Biochemist: How does a nanobody grip a mostly polar stretch of strands and loops, where hydrogen bonds must compete with water? That is the problem posed by this SHSP domain-containing protein from Quercus, numbered sequentially like the nanobody.

Target: MAMENVRRRGIGGRAPSRNHIVEEFVPYSGWTEDVNGRYLLIDLPGFKKEDIKLSIDGSGNMTATGQRQVNEDKMVYFDQSFKLPEKSDADKISGRFEGEILYVTVPKQAVKENVSD

Starting nanobody: QVQLQESGGGLVQAGGSLRLSCAASGTIYSISLAGWYRQAPGKEREFVATITRLGSANYADSVKGRFTISRDNAKNTVYLQMNSLKPEDTAVYYCAVVARLSRRSPRRKYYWGQGTQVTVSS

Modelled complex:
């Protein structure tokens, strides 16, 4: 769901200044999967690649953040965390931003081979 | 509750540099967005810079290339490095944060500092 009607007042009721309203944007997101991996899609209308950061921590969480100017008086930001699916290869996670959608590829861990076989 | 303490303001010659700090204290899980705003006498408060939790920064056109916002998430501290200062930069500088107070709650709250004076002489 797009957050098209963002309030003119900031979070907590009052705007931080007349010339700059800051409001949280909660992007639509969703997972899909195939035999090779899982893919997280995050819908970021109006954002540019340079506005967006993605980070993976050591506890299996992935965080995406960003900010952009909506108009001369208003800015939005997002800050969303996602739990990595089980058996994810966190070292090979990659992201691509096209068409205002952040595509995050989360490969599956390789199957361990039995040593004695 | 969250309290913000600005420091690093003062009097400086045009062309000089200052570094502002804003230390956030209290119960804080994370700071989702942090920023600096300023207000000169007789003018409305204006945006200077904001930075997201992962470090994406946005600047007012009047300060781009001269000011750098940064943050240290471990210390809950936000910085503004101000270089090539001009008399037009004279203002009270305010820190503001959007903080999440608990891992278990998505609620975010706005907090402002008391301000620190920056005066740039010719």
């Amino acid at each position: 769901m797009a957050m098209e009607n963002v309030r003119r007042r900031g979070i907590g009721g009052r705007a931080p200044s007349r010339n700059h309203i800051v409001e949280e944007f909660v992007p639509y997101s969703g997972w899909t999967e195939d035999v090779n991996g899982r893919y997280l899609l995050i819908d970021l209308p109006g954002f540019k690649k340079e506005d967006i950061k993605l980070s993976i921590d050591g506890s299996g969480n992935m965080t995406a953040t960003g900010q952009r100017q909506v108009n001369e008086d208003k800015m939005v930001y997002f800050d969303q965390s996602f739990k990595l699916p089980e058996k994810s290869d966190a070292d090979k996670i990659s992201g691509r931003f096209e068409g205002e959608i952040l595509y995050v590829t989360v490969p599956k861990q390789a199957v361990k081979e039995n040593v004695s076989d | 509750q969250v309290q913000l303490q600005e420091s690093g303001g003062g009097l400086v010659q045009a062309g000089g540099s200052l570094r502002l700090s804003c230390a956030a204290s209290g119960t804080i899980y994370s700071i989702s967005l942090a920023g600096w705003y300023r207000q000169a006498p007789g003018k409305e408060r204006e945006f200077v810079a904001t930075i997201t939790r992962l470090g994406s920064a946005n600047y007012a056109d009047s300060v781009k290339g001269r000011f750098t916002i940064s943050r240290d998430n471990a210390k809950n501290t936000v910085y503004l490095q101000m270089n090539s200062l001009k008399p037009e930069d004279t203002a009270v500088y305010y820190c503001a944060v959007v903080a999440r107070l608990s891992r278990r709650s998505p609620r975010r709250k706005y907090y402002w500092g008391q301000g620190t004076q920056v005066t740039v002489s010719s």

Structural biologist: Every structure and binding effect here is predicted, not measured.

Biochemist: With T52W and Y110M, would the binder hold on more firmly?

Structural biologist: No, far less firmly, in the prediction. In the starting design, our incumbent, CDR2's Thr52 lies against target Gly66 and Gln67, while CDR3's Tyr110 hydrogen-bonds to the target's Val22 backbone. No reliable pose emerges. Tryptophan may crowd the strand, but methionine also lacks tyrosine's hydroxyl.

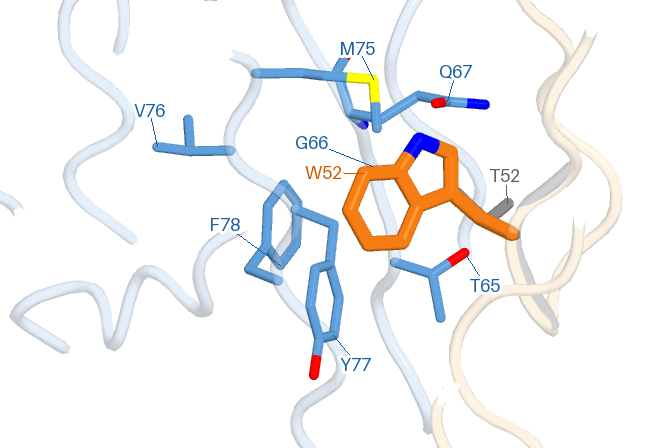
T52W overlaid on the incumbent's pose near target Gly66 and Gln67, with the old side chain gray, the new orange and target residues blue. In every panel, a dashed line is a polar contact in that particular model; a bond that most other predictions lack is treated as absent in the text.

Biochemist: Does S56G in CDR2 weaken or strengthen the association?

Structural biologist: It strengthens the predicted association and becomes the incumbent. Glycine keeps serine's backbone hydrogen bond to target Gln67 but gives up contact with target Lys53, and framework Tyr37 loses target His20. Those losses don't explain a gain; perhaps glycine eases the loop's turn.

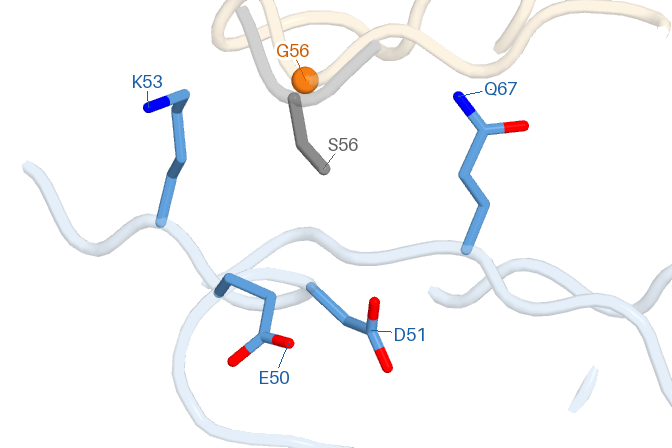
S56G beside target Lys53 and Gln67.

Biochemist: Where does T50Y with R108L land relative to the incumbent?

Structural biologist: Far below in predicted binding, with no dependable pose. CDR2's Thr50 hydrogen-bonds to target Gln67 and touches Met75; CDR3's Arg108 bonds to target Glu24 and the Asp79 backbone. Leucine can make neither bond, and tyrosine may be too large.

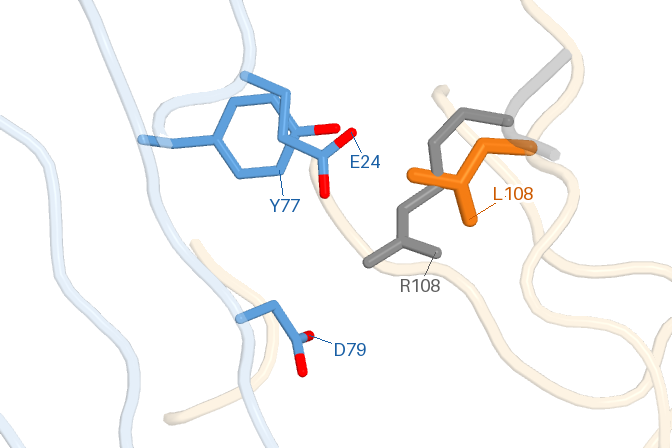
R108L overlaid on the incumbent's pose near target Glu24 and Asp79.

Biochemist: Would T52F and N58R give a firmer hold?

Structural biologist: No, a much weaker one is predicted. Binder Thr52 and Asn58 both rest against target Gln67, Asn58 also against Met75. The variant's placement is uncertain; enlarging both could overfill that space.

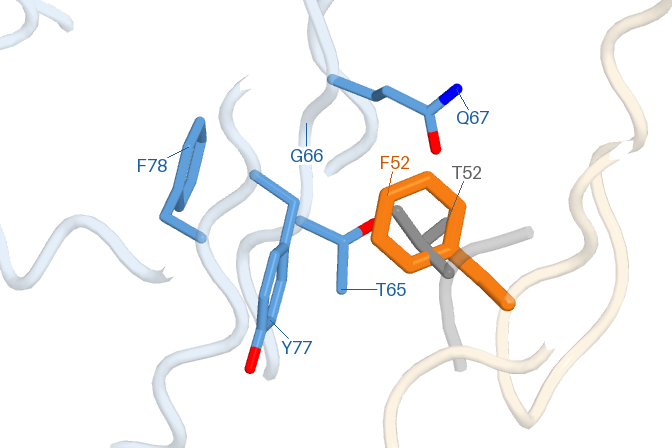
T52F near target Thr65, Gly66 and Gln67.

Biochemist: Do L33S, A96E and R108K weaken or strengthen binding?

Structural biologist: They weaken predicted binding sharply, leaving no convincing pose. CDR1's Leu33 covers target Val22 and Tyr77, while CDR3's Ala96 grazes target Ile11. Serine offers less nonpolar surface, glutamate adds a possibly buried charge, and lysine may not reproduce Arg108's bonds. Any could contribute.

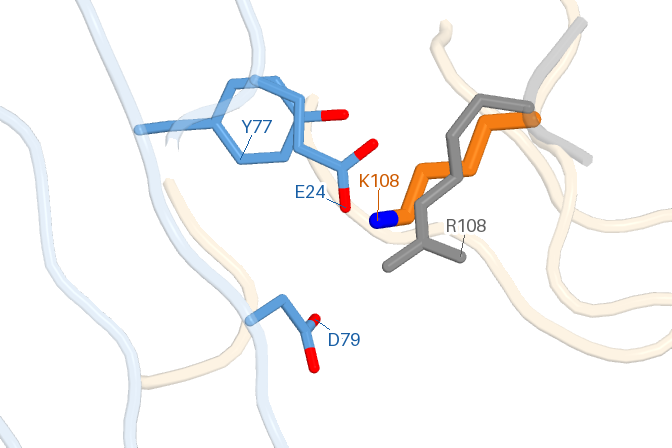
R108K overlaid on the incumbent's pose near target Glu24, Tyr77 and Asp79.

Biochemist: Where does T50S with L54W land?

Structural biologist: Far below the incumbent, by prediction, without a settled pose. The binder's Leu54, in CDR2, nestles against the target's Lys53, Leu54, Ser55, Thr63 and Thr65. Tryptophan may not fit there, while serine keeps Thr50's hydroxyl but drops its methyl.

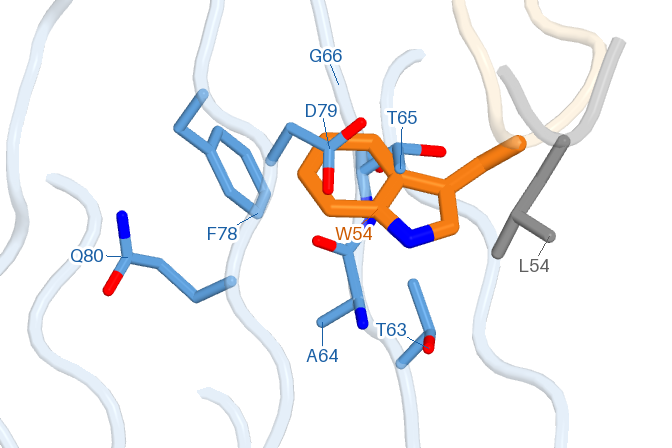
L54W overlaid on the incumbent's pose near target Thr63 and Thr65.

Biochemist: Would L54S alone hold more firmly?

Structural biologist: No, the modelled hold is far weaker, with no trustworthy pose. Here one substitution suffices. I infer that leucine covers the carbon-rich parts of the target's lysine and threonines, which little serine cannot. Even polar residues offer surface for hydrophobic packing.

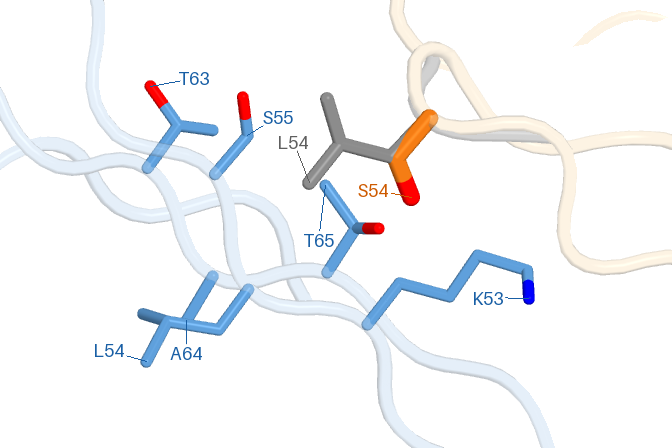
L54S overlaid on the incumbent's pose near target Lys53, Ser55, Thr63 and Thr65.

Biochemist: Do T52H and A96W weaken or strengthen the association?

Structural biologist: They weaken it greatly in the model, which cannot place the binder reliably. Rings replace Thr52, against target Gly66 and Gln67, and Ala96, which only brushes target Ile11. Crowding at either is plausible.

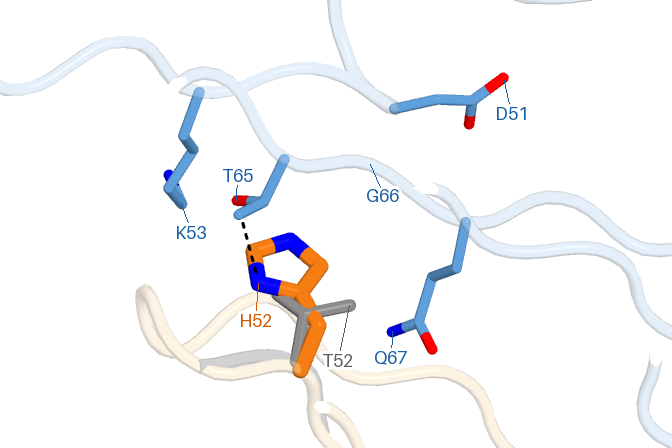
T52H near target Thr65, Gly66 and Gln67.

Biochemist: Where does the S32K, V98I and P106R variant land?

Structural biologist: Above the incumbent in predicted binding, so all three carry forward. CDR1's Lys32 keeps serine's contacts with target Tyr77 and Asp79 and adds a salt bridge to the latter. In CDR3, Val98 touched target Ile11, whereas Ile98 meets Val22 and Tyr77; position 106 has no lasting contact either way.

The pose shifts: binder Tyr37 regains target His20, Leu33 leaves target Val22, and Arg108 loses its bond to the target's Asp79 backbone. Charge pairing and nonpolar packing may both help, but neither is isolated.

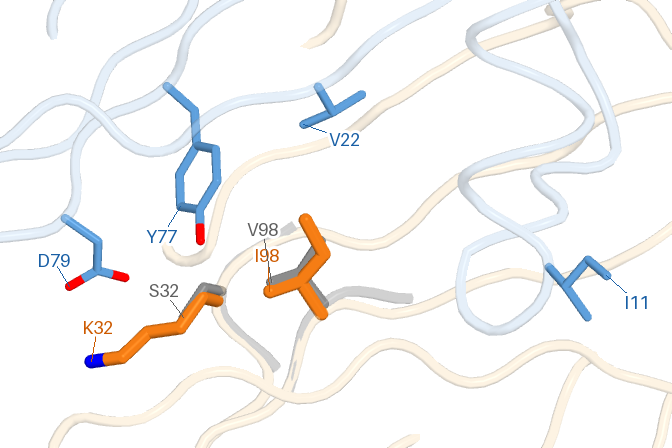
S32K and V98I near target Val22, Tyr77 and Asp79.

Biochemist: With L33M, T50Q and G55E, would the grip be firmer?

Structural biologist: No, it is predicted to be much looser, with no clear pose. Binder Leu33 touches target Tyr77, Thr50 bonds to target Gln67, and CDR2's Gly55 skims target Lys53. Glutamate might pair with that lysine, but could strain the turn, and glutamine may overshoot Thr50's partner.

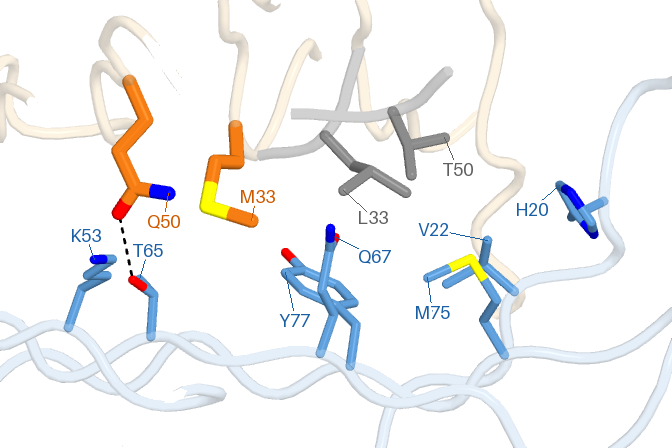
L33M and T50Q near target Gln67, Met75 and Tyr77.

Biochemist: Do T50W, I51L and L54F weaken or strengthen binding?

Structural biologist: They weaken computed binding severely, and the pose is unresolved. Binder Ile51 hardly reaches target Gln67, so I suspect the aromatics more: one removes Thr50's hydroxyl, the other reshapes Leu54's fit against target Thr63 and Thr65.

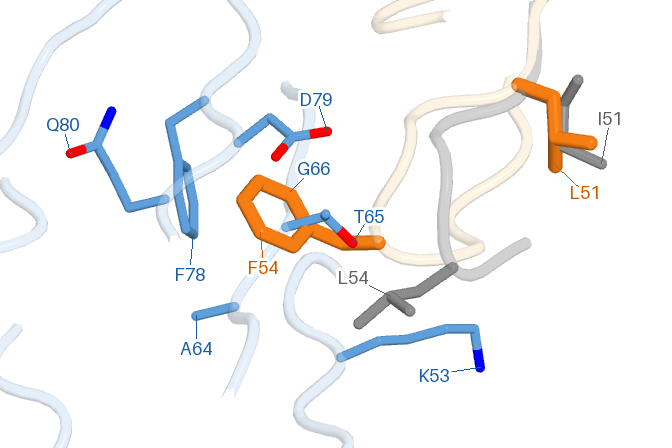
L54F and I51L overlaid on the incumbent's pose near target Lys53 and Thr65.

Biochemist: Where do R53K, L54H and R108H land?

Structural biologist: Far below the incumbent in the prediction, with no reliable placement. CDR2's Arg53 pairs with target Asp79 and hydrogen-bonds to Ser81, which lysine may struggle to do together. Histidine is more polar than binder Leu54 and shorter than Arg108, which touches target Glu24. The effects cannot be separated.

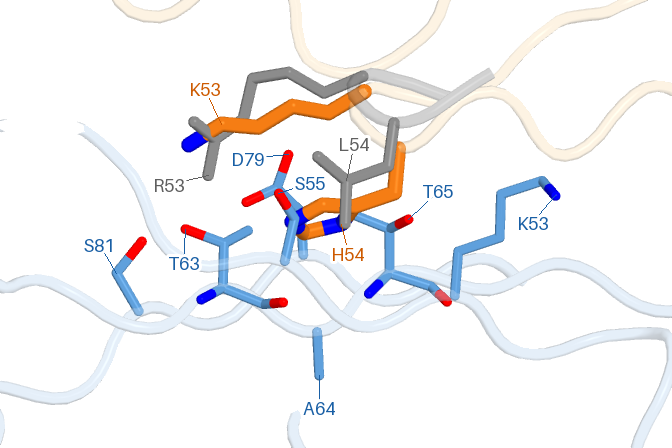
L54H and R53K overlaid on the incumbent's pose near target Thr65, Asp79 and Ser81.

Biochemist: Would T52H, G56Q and A57Y hold the target more firmly?

Structural biologist: No, far less firmly as modelled, and the pose is uncertain. The incumbent's Thr52 now hydrogen-bonds to target Thr65, Gly56's backbone bonds to target Gln67, and Ala57 grazes that glutamine. Larger side chains may keep CDR2 from lying close.

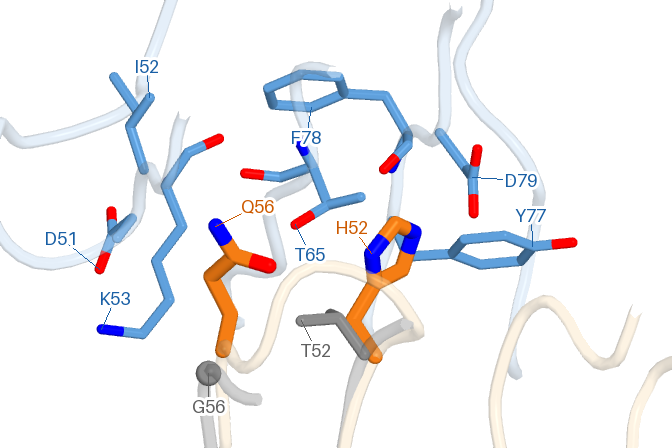
G56Q and T52H overlaid on the incumbent's pose near target Lys53, Thr65 and Tyr77.

Biochemist: Does L54F with I98A weaken or strengthen the association?

Structural biologist: It weakens the predicted association drastically, leaving no credible pose. Alanine probably cannot replace Ile98 against target Val22 and Tyr77, and a flat ring may fit around target Thr63 and Thr65 less well than branched leucine.

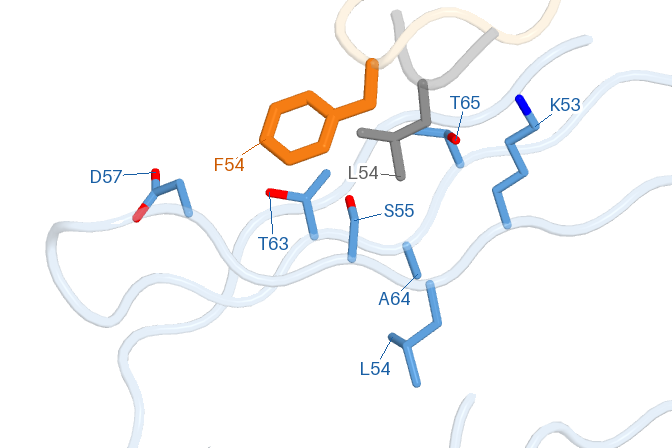
L54F near target Lys53, Ser55, Thr63 and Thr65.

Biochemist: Where does R100A with R104G land?

Structural biologist: Above the incumbent in predicted binding, and it takes over. Neither CDR3 position touches the target consistently, before or after, though the pose shifts. Contacts don't explain this; less charge repulsion within the arginine-rich loop is one possibility.

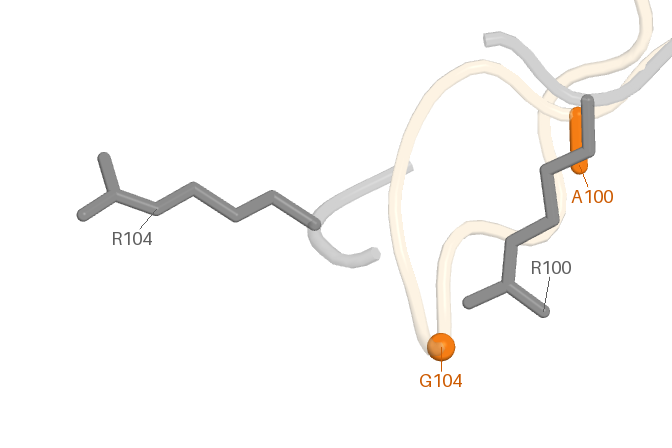
R100A and R104G, with no target residue close enough to draw.

Biochemist: With K32S, G56S and N58K, would the binder hold more firmly?

Structural biologist: No, less firmly by prediction, so the incumbent stays. Ser32 still touches target Asp79 but loses the salt bridge and target Tyr77. Ser56 keeps the backbone bond to target Gln67. Lys58 trades asparagine's hydrogen bond to target Gln69 for a salt bridge to Asp51 and contact with Met75. The pose shifts and binder Leu33 regains target Val22, but the gains apparently don't cover the losses.

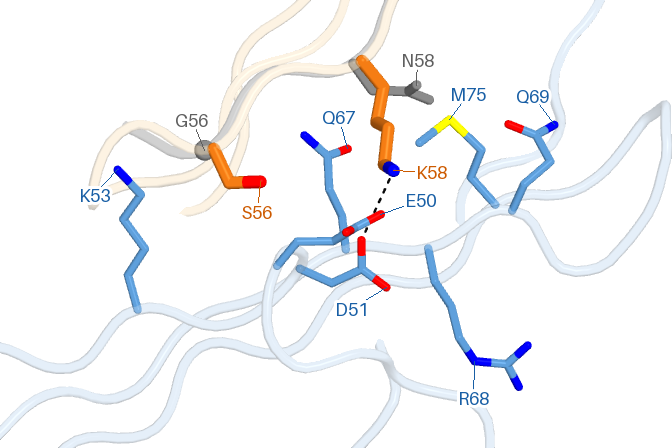
N58K and G56S near target Asp51, Gln67, Gln69 and Met75.

Biochemist: Which design is best overall?

Structural biologist: The one carrying S32K, S56G, V98I, R100A, R104G and P106R. It has a confident modelled interface and far better predicted binding than the start.

Its sequence: QVQLQESGGGLVQAGGSLRLSCAASGTIYSIKLAGWYRQAPGKEREFVATITRLGGANYADSVKGRFTISRDNAKNTVYLQMNSLKPEDTAVYYCAVIAALSRGSRRRKYYWGQGTQVTVSS

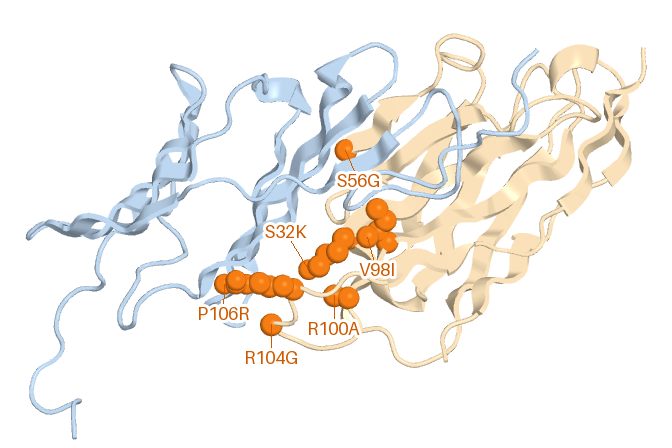
The final complex, target pale blue and binder pale orange, with side chains that differ from the start as orange spheres.

Biochemist: So what does this target want from a binder?

Structural biologist: The predictions favor a compact CDR2: leucine at 54 against the target's lysine and threonines, threonines at 50 and 52 and glycine at 56 along target Gln67, and Asn58 bonding to target Gln69. They favor positive charges with partners, binder Lys32 and Arg53 at target Asp79 and Arg108 at target Glu24. Aliphatic Leu33 and Ile98 cover target Tyr77, while framework Tyr37 and Phe47 meet target His20.

They argue against serine at binder position 54 and, more tentatively, against rings at 50, 52 or 54 and the unpartnered arginines at 100 and 104. Only S56G and L54S appear alone, so the other preferences rest on combinations and modelled contacts.